Biochemist: The target is a bacterial 4Fe-4S dicluster domain-containing protein: MPDNAKPENPEKRAALRDMASGAADFATRYLPGSGLLKRMEEVRRQFEGFDAHDGGEPGGPRYLDMHGRNFFRPPGALREPDFLDTCSRCKKCVDACPEMVITPAQAHMGAPVDTPLLFPNRGPCTLCGECMEVCPTGALKKTPVGQIRIGIAVVESETCIGYKGETCTSCYRACPLEPNAISFLDTQPRVDSRVCTGCGLCVPACPTDPVSIVVLPRPARQ

The starting minibinder is: NSEYIEIIEYLKELYDIIEEALKEIDDSDPDEKEYKQNLQYYKIMLKYAIKNLEEELDEEESQ

The two are predicted to dock like this:
């Protein structure tokens, strides 16, 4: 095998390595015994031989959402790494959340321990702002509701009943934003990424099982 | 470019397996609800990761 292959773009190689690792972890957890696991591990080993992620912490993000993180921060969070430099891990935001949807990171969650995480697909944020008010360092910066960017809601057109021609406005009615982040082309809901906060309130409102709308982490370029 | 192609094919295989697994879950079983939601979340995430990788591959091949 030629060993003259050089890492031409370390950031892209690190992103590919993280994607392969996240896919392997998922397959191990949810798809045990599939022949695909062997294929996934071969691909993962191919990328693990390249030093594209210089000095990264063990247990860094393992995700497939395109170059970015597999976790969500509370509203007003500074961009990483500024967030990590600023957050004192005091947990005041965890205690202040009236919905109790902010969780301090534990080992193996893919985020630095004791930093605050949100899981909008399981526990939506009501955008009340209490976490930003109590943050003593400004790691959660006071941010107007319309400028909050926790994540981005995405509709799965193959399962959404609006994409099958039926009238459904459940996600629209659940969206608290003015203007609403959700609009329609005929019966088909569309999310405006420039408006959406990623709060997750639309997720439990979806009538399909499994739901046809989820919140994804935002890529760095958005 | 071969690295992009290999990972894209790998992610597509995983997407297809998840899609088949979702079809095989008993829709009437409430104990499977969280598992279905997790599979759906990951399927949607894979779809967008694949789309973005394909766009990056097309940009590099156009240069």

Structural biologist: Every structure and outcome here is a computational prediction, not an assay result.

Biochemist: Binder Q40 hydrogen-bonds to target T159 and the V211 backbone, A49 touches target L64, and L46 has no steady partner. How does predicted affinity respond to Q40M, L46E and A49K?

Structural biologist: It falls sharply, with no reliable pose. Methionine cannot reproduce glutamine's side-chain hydrogen bonds, though either new charge could also contribute.

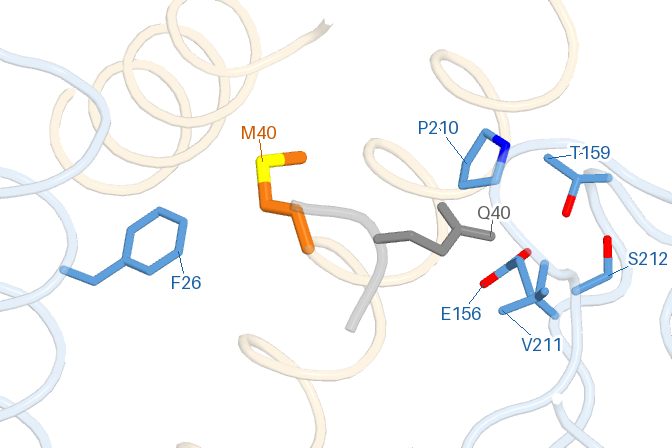
Q40M overlaid on the earlier pose near target T159, P210 and V211, with the old side chain gray, the new orange and target residues blue. In every panel, a dashed line is a polar contact in that particular model; a bond that most other predictions lack is treated as absent in the text.

Biochemist: Binder I17 contacts target L36, and K47 forms a salt bridge with target E156. Should I17E with K47E be avoided?

Structural biologist: Yes, predicted binding drops steeply and the placement becomes uncertain. Plausibly, E47 repels E156 while E17 brings charge against a leucine.

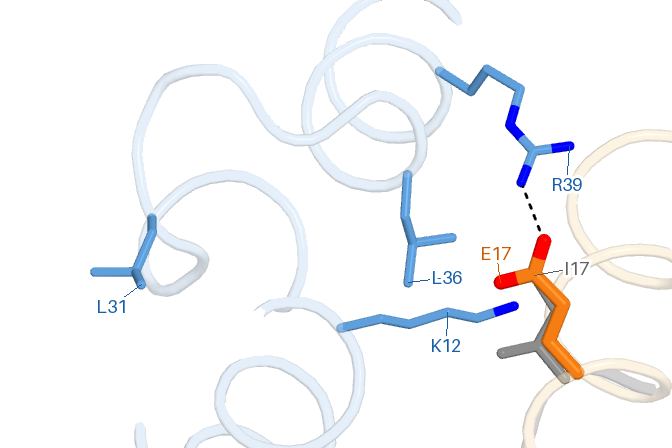
I17E near target L31, L36 and R39.

Biochemist: Binder E3 pairs with target R13, Y42 touches F26 and L64, and I44 meets V154, E156 and V214. How would you classify predicted binding with E3L, Y42I and I44T?

Structural biologist: Greatly decreased, without a dependable pose. Losing a salt bridge and putting polar threonine against valines are both possible causes.

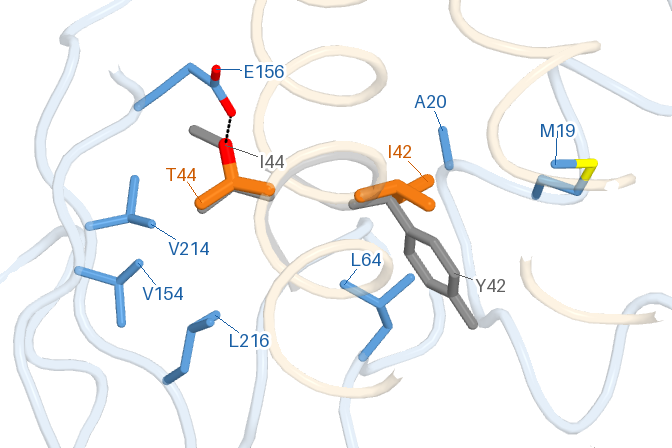
I44T and Y42I with target L64, V154 and V214.

Biochemist: Binder Y10 rests against target A20, M40 and V43, L39 against F26, and L53 against M19; E60 has no stable contact. Gain, loss or no change from Y10R, L39F, L53V and E60S?

Structural biologist: Essentially no predicted change, so the baseline stays. The binder shifts, and none of the new residues holds a contact. New bonds from binder Q37 to target D209 and K47 to E158 may compensate.

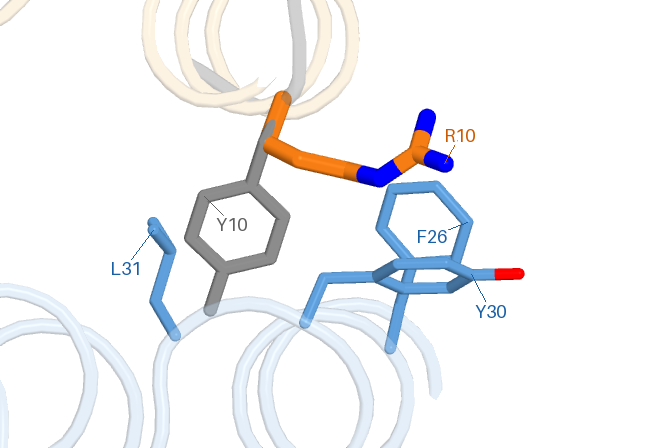
Y10R, with the old binder overlaid on the new pose, and target F26, Y30 and L31.

Biochemist: Binder L14 touches target A23 and M40, I18 touches F26, Q37 lies against P210 and bonds to the V211 backbone, and K43 grazes E156. Describe predicted affinity after L14M, I18V, Q37R and K43I.

Structural biologist: It falls a long way. With no trustworthy pose, contacts cannot tell us which mutation is responsible.

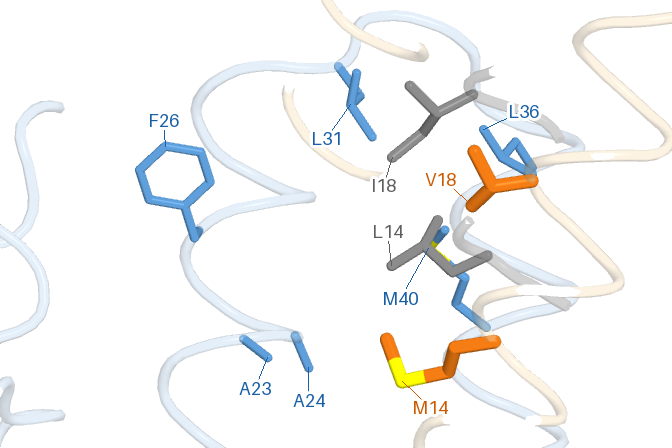
L14M and I18V near target A23, F26 and M40.

Biochemist: Binder Y15 brushes target E158, L46 lacks a steady partner, and K47 pairs with E156. Should we avoid Y15F, L46K and K47H?

Structural biologist: Together, yes: predicted binding is far weaker, with no convincing pose. Histidine is shorter than lysine and mostly neutral, so probably replaces that salt bridge poorly.

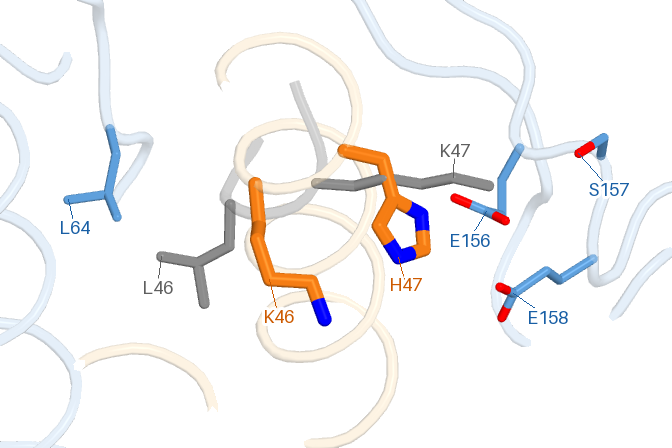
K47H and L46K near target L64, E156 and E158.

Biochemist: Binder Q40 bonds to target T159 and V211, while Y48 leans on L216. Is modelled binding increased, decreased or unchanged by Q40L and Y48F?

Structural biologist: Much decreased, and the pose is unresolved. Y48F removes only a hydroxyl, so I suspect the loss of Q40's hydrogen bonds.

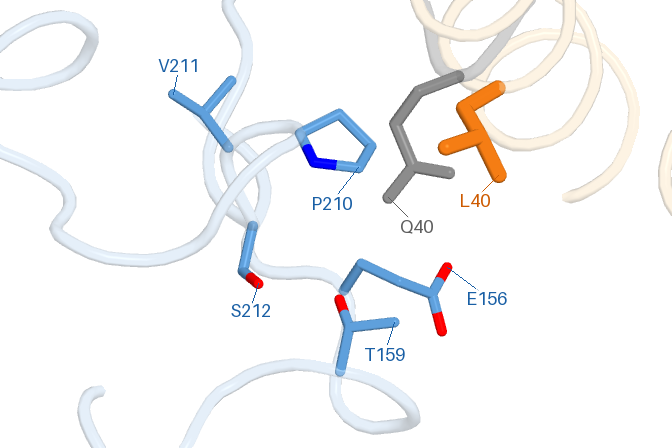
Q40L near target T159, P210 and V211.

Biochemist: Binder E3 and K47 pair with target R13 and E156, I44 covers V154 and V214, and E56 skims K12. Gain, loss or no change from E3V, I44V, K47Y and E56K?

Structural biologist: A large predicted loss, with no settled pose. Removing those salt bridges while shrinking residue 44 may cost too much.

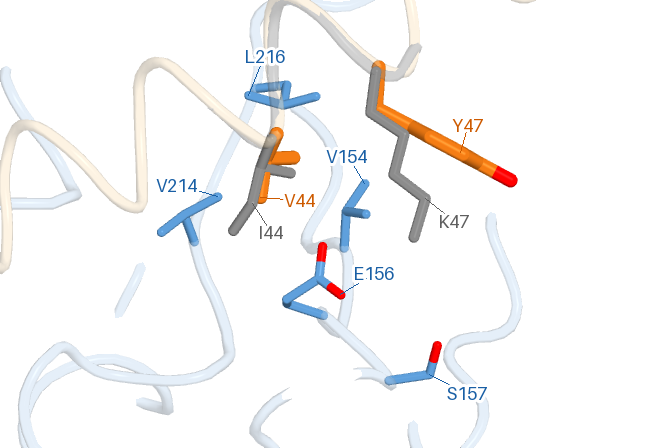
I44V and K47Y overlaid on the earlier pose near target V154, E156 and V214.

Biochemist: Binder Q37 contacts target P210 and V211, and Y42 contacts F26 and L64. What do Q37F and Y42G do to predicted affinity?

Structural biologist: It rises, making this the baseline. The pose shifts: F37 lies against target N121, R122, V211 and V214, G42 just reaches F26, and binder Y41 bonds to the V215 backbone. The ring may fill that site better, while glycine may allow the repositioning.

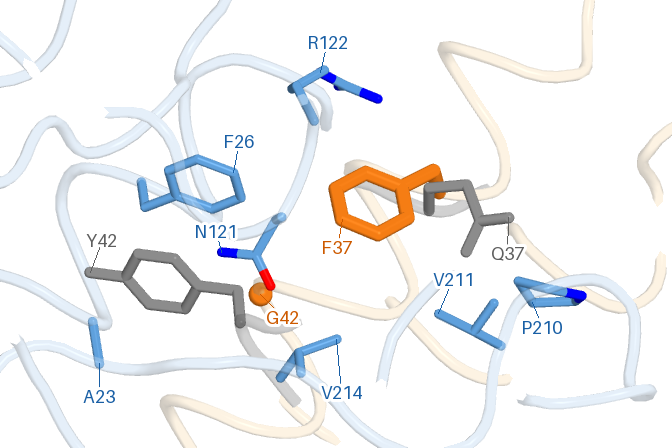
Q37F and Y42G with target F26, N121, R122 and V211.

Biochemist: Now binder Y10 touches target M40 and V43; L14 touches A24, L31 and M40; M45 touches A23, F26 and L216; and A49 touches M19. Should Y10F, L14I, M45S and A49L be avoided?

Structural biologist: No, they boost predicted binding and all carry forward. F10 adds target A20, A24 and R39, I14 meets A23, A27 and L36, S45 hydrogen-bonds to the L64 backbone, and L49 adds M66. F37 loses V214, and Y41 its backbone bond. Better nonpolar fit is plausible, but the credit is shared.

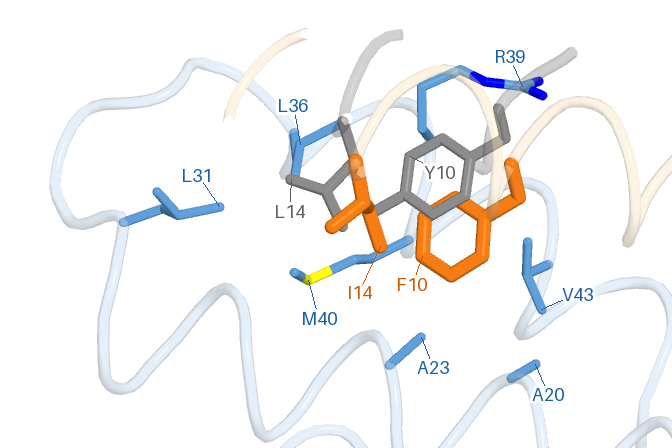
Y10F and L14I among target A20, A23, L36 and M40.

Biochemist: Binder Y15 grazes target E158, and F37 sits against N121, R122 and V211. Classify the predicted effect of Y15E and F37L on binding.

Structural biologist: Decreased. E15 holds no contact, and L37 only brushes V211. Leucine probably cannot cover the ring's surface, and another acid near E158 may hurt.

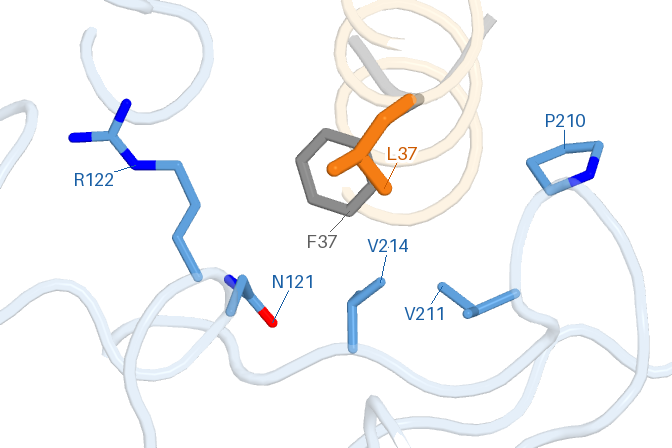
F37L near target N121, R122 and V211.

Biochemist: Binder E34 and E60 pair with target R122 and K12, while Y41 contacts P61, N121, V214 and L216. Gain, loss or no change from E34A, Y41R and E60L?

Structural biologist: A heavy predicted loss. Both salt bridges vanish, R41 touches only target N70 and V214, and binder F37 and N38 lose R122. Disruption around R122 looks likelier as the cause, since an earlier variant tolerates replacing E60.

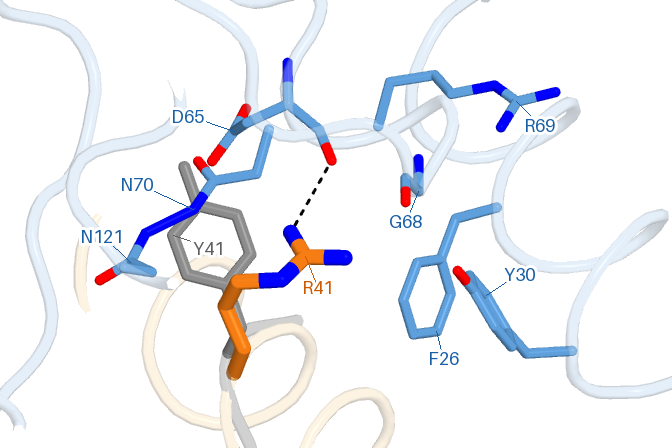
Y41R near target D65, N70 and N121.

Biochemist: Binder E13 pairs with target R39, K47 with E156 and E158, and F37 meets N121, R122 and V211. How does predicted affinity move with E13Q, F37T and K47N?

Structural biologist: It falls steeply. The binder shifts, Q13 moves to target V43 and F47, and T37 and N47 lose steady contact. Giving up both the ring and the charge pairing probably explains it.

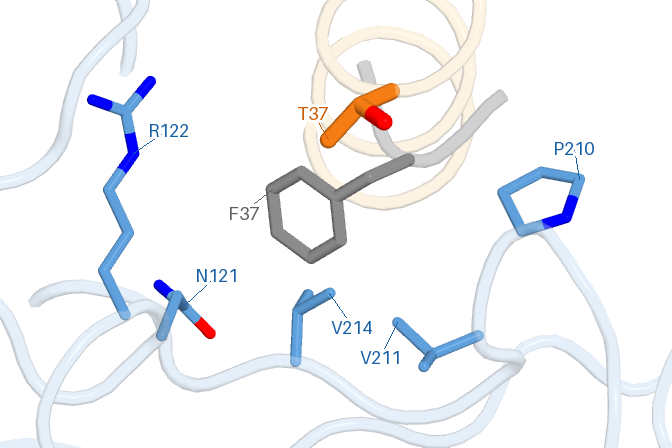
F37T near target N121, R122 and V211.

Biochemist: Binder E3 and E6 pair with target R13 and R39, and Q40 still bonds to T159 and V211. Should we avoid E3N, E6D and Q40D?

Structural biologist: Yes, predicted binding drops greatly. N3 and D6 hydrogen-bond to target Q46, but their salt bridges disappear, and D40 keeps only P210. Aspartate cannot donate hydrogen bonds as glutamine does, and may repel nearby acids.

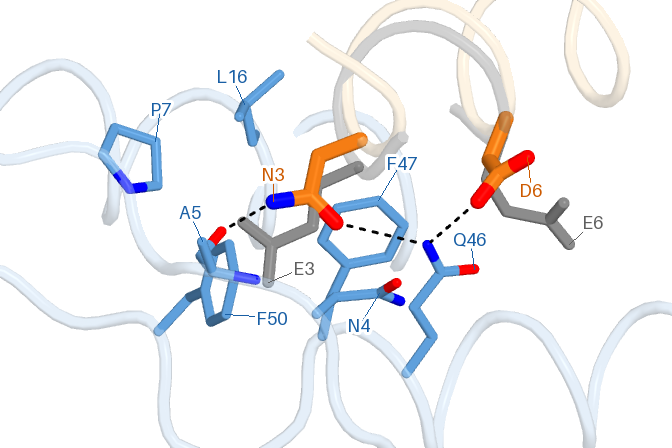
E3N and E6D near target A5, Q46 and F47.

Biochemist: Binder I17 touches target L31, S34 and L36; E32 and K51 have no steady partners. How do you classify predicted binding with I17S, E32A and K51E?

Structural biologist: Increased, and all three join the baseline. S17 only skims those neighbours, A32 and E51 remain unengaged, and binder K36 gains target P210. The contacts don't really explain the improvement, but position 17 apparently needs no large hydrophobe.

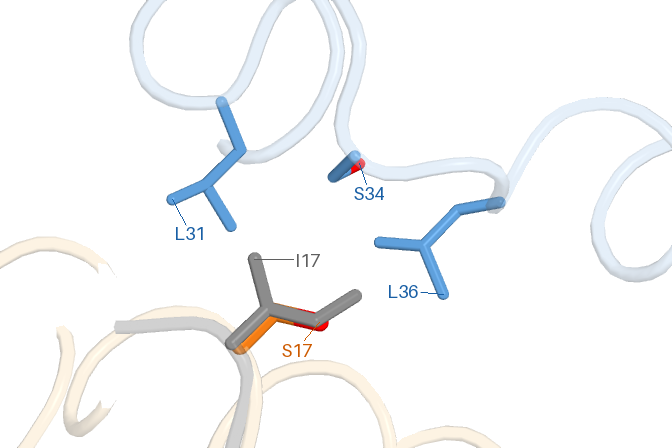
I17S beside target L31, S34 and L36.

Biochemist: Binder F10 contacts target A20, A24, R39, M40 and V43; L46 touches M66; Y48 touches L216 and P219; and E60 pairs with K12. Gain, loss or no change from F10Y, L46F, Y48W and E60K?

Structural biologist: No appreciable predicted change, so the baseline stands. Y10 bonds to the target's A20 and A24 backbone, F46 adds A23 and F26, W48 adds H67, I152 and V154, and K60 pairs with E8 instead. Extra contacts need not improve a prediction.

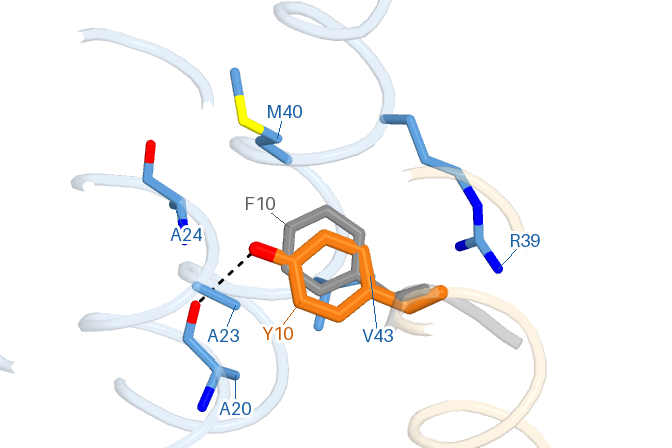
F10Y among target A20, A24, M40 and V43.

Biochemist: Which design is best overall?

Structural biologist: The one carrying Y10F, L14I, I17S, E32A, Q37F, Y42G, M45S, A49L and K51E, predicted to bind far better than the start, with a confident interface: NSEYIEIIEFLKEIYDSIEEALKEIDDSDPDAKEYKFNLQYGKISLKYLIENLEEELDEEESQ

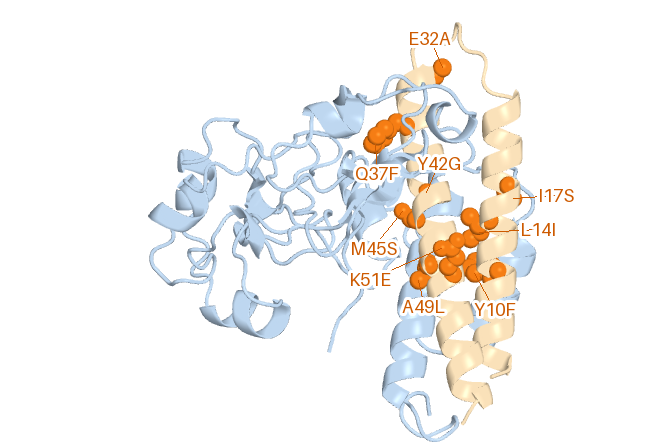
The final complex, with the target pale blue, the binder pale orange and changed side chains as orange spheres.

Biochemist: What does this target want from a binder?

Structural biologist: The predictions favor nonpolar binder residues at 10, 14, 18, 49 and 53 against the target surface around M19, A23, F26 and M40. They favor an aromatic ring at 37 beside target R122 and V211, with binder Y41, I44 and Y48 covering V154, V214 and L216. Small residues suffice at 17, 42 and 45.

They also favor binder Q40 bonding to target T159 and V211, K47 facing E156, and acids at 3, 13 and 34 facing R13, R39 and R122. Every variant replacing E3, Q40 or K47 is predicted to be far weaker, so avoid those changes, along with shrinking F37 or adding charge at nonpolar contacts. Since mutations always come in groups, each single-position preference remains an inference.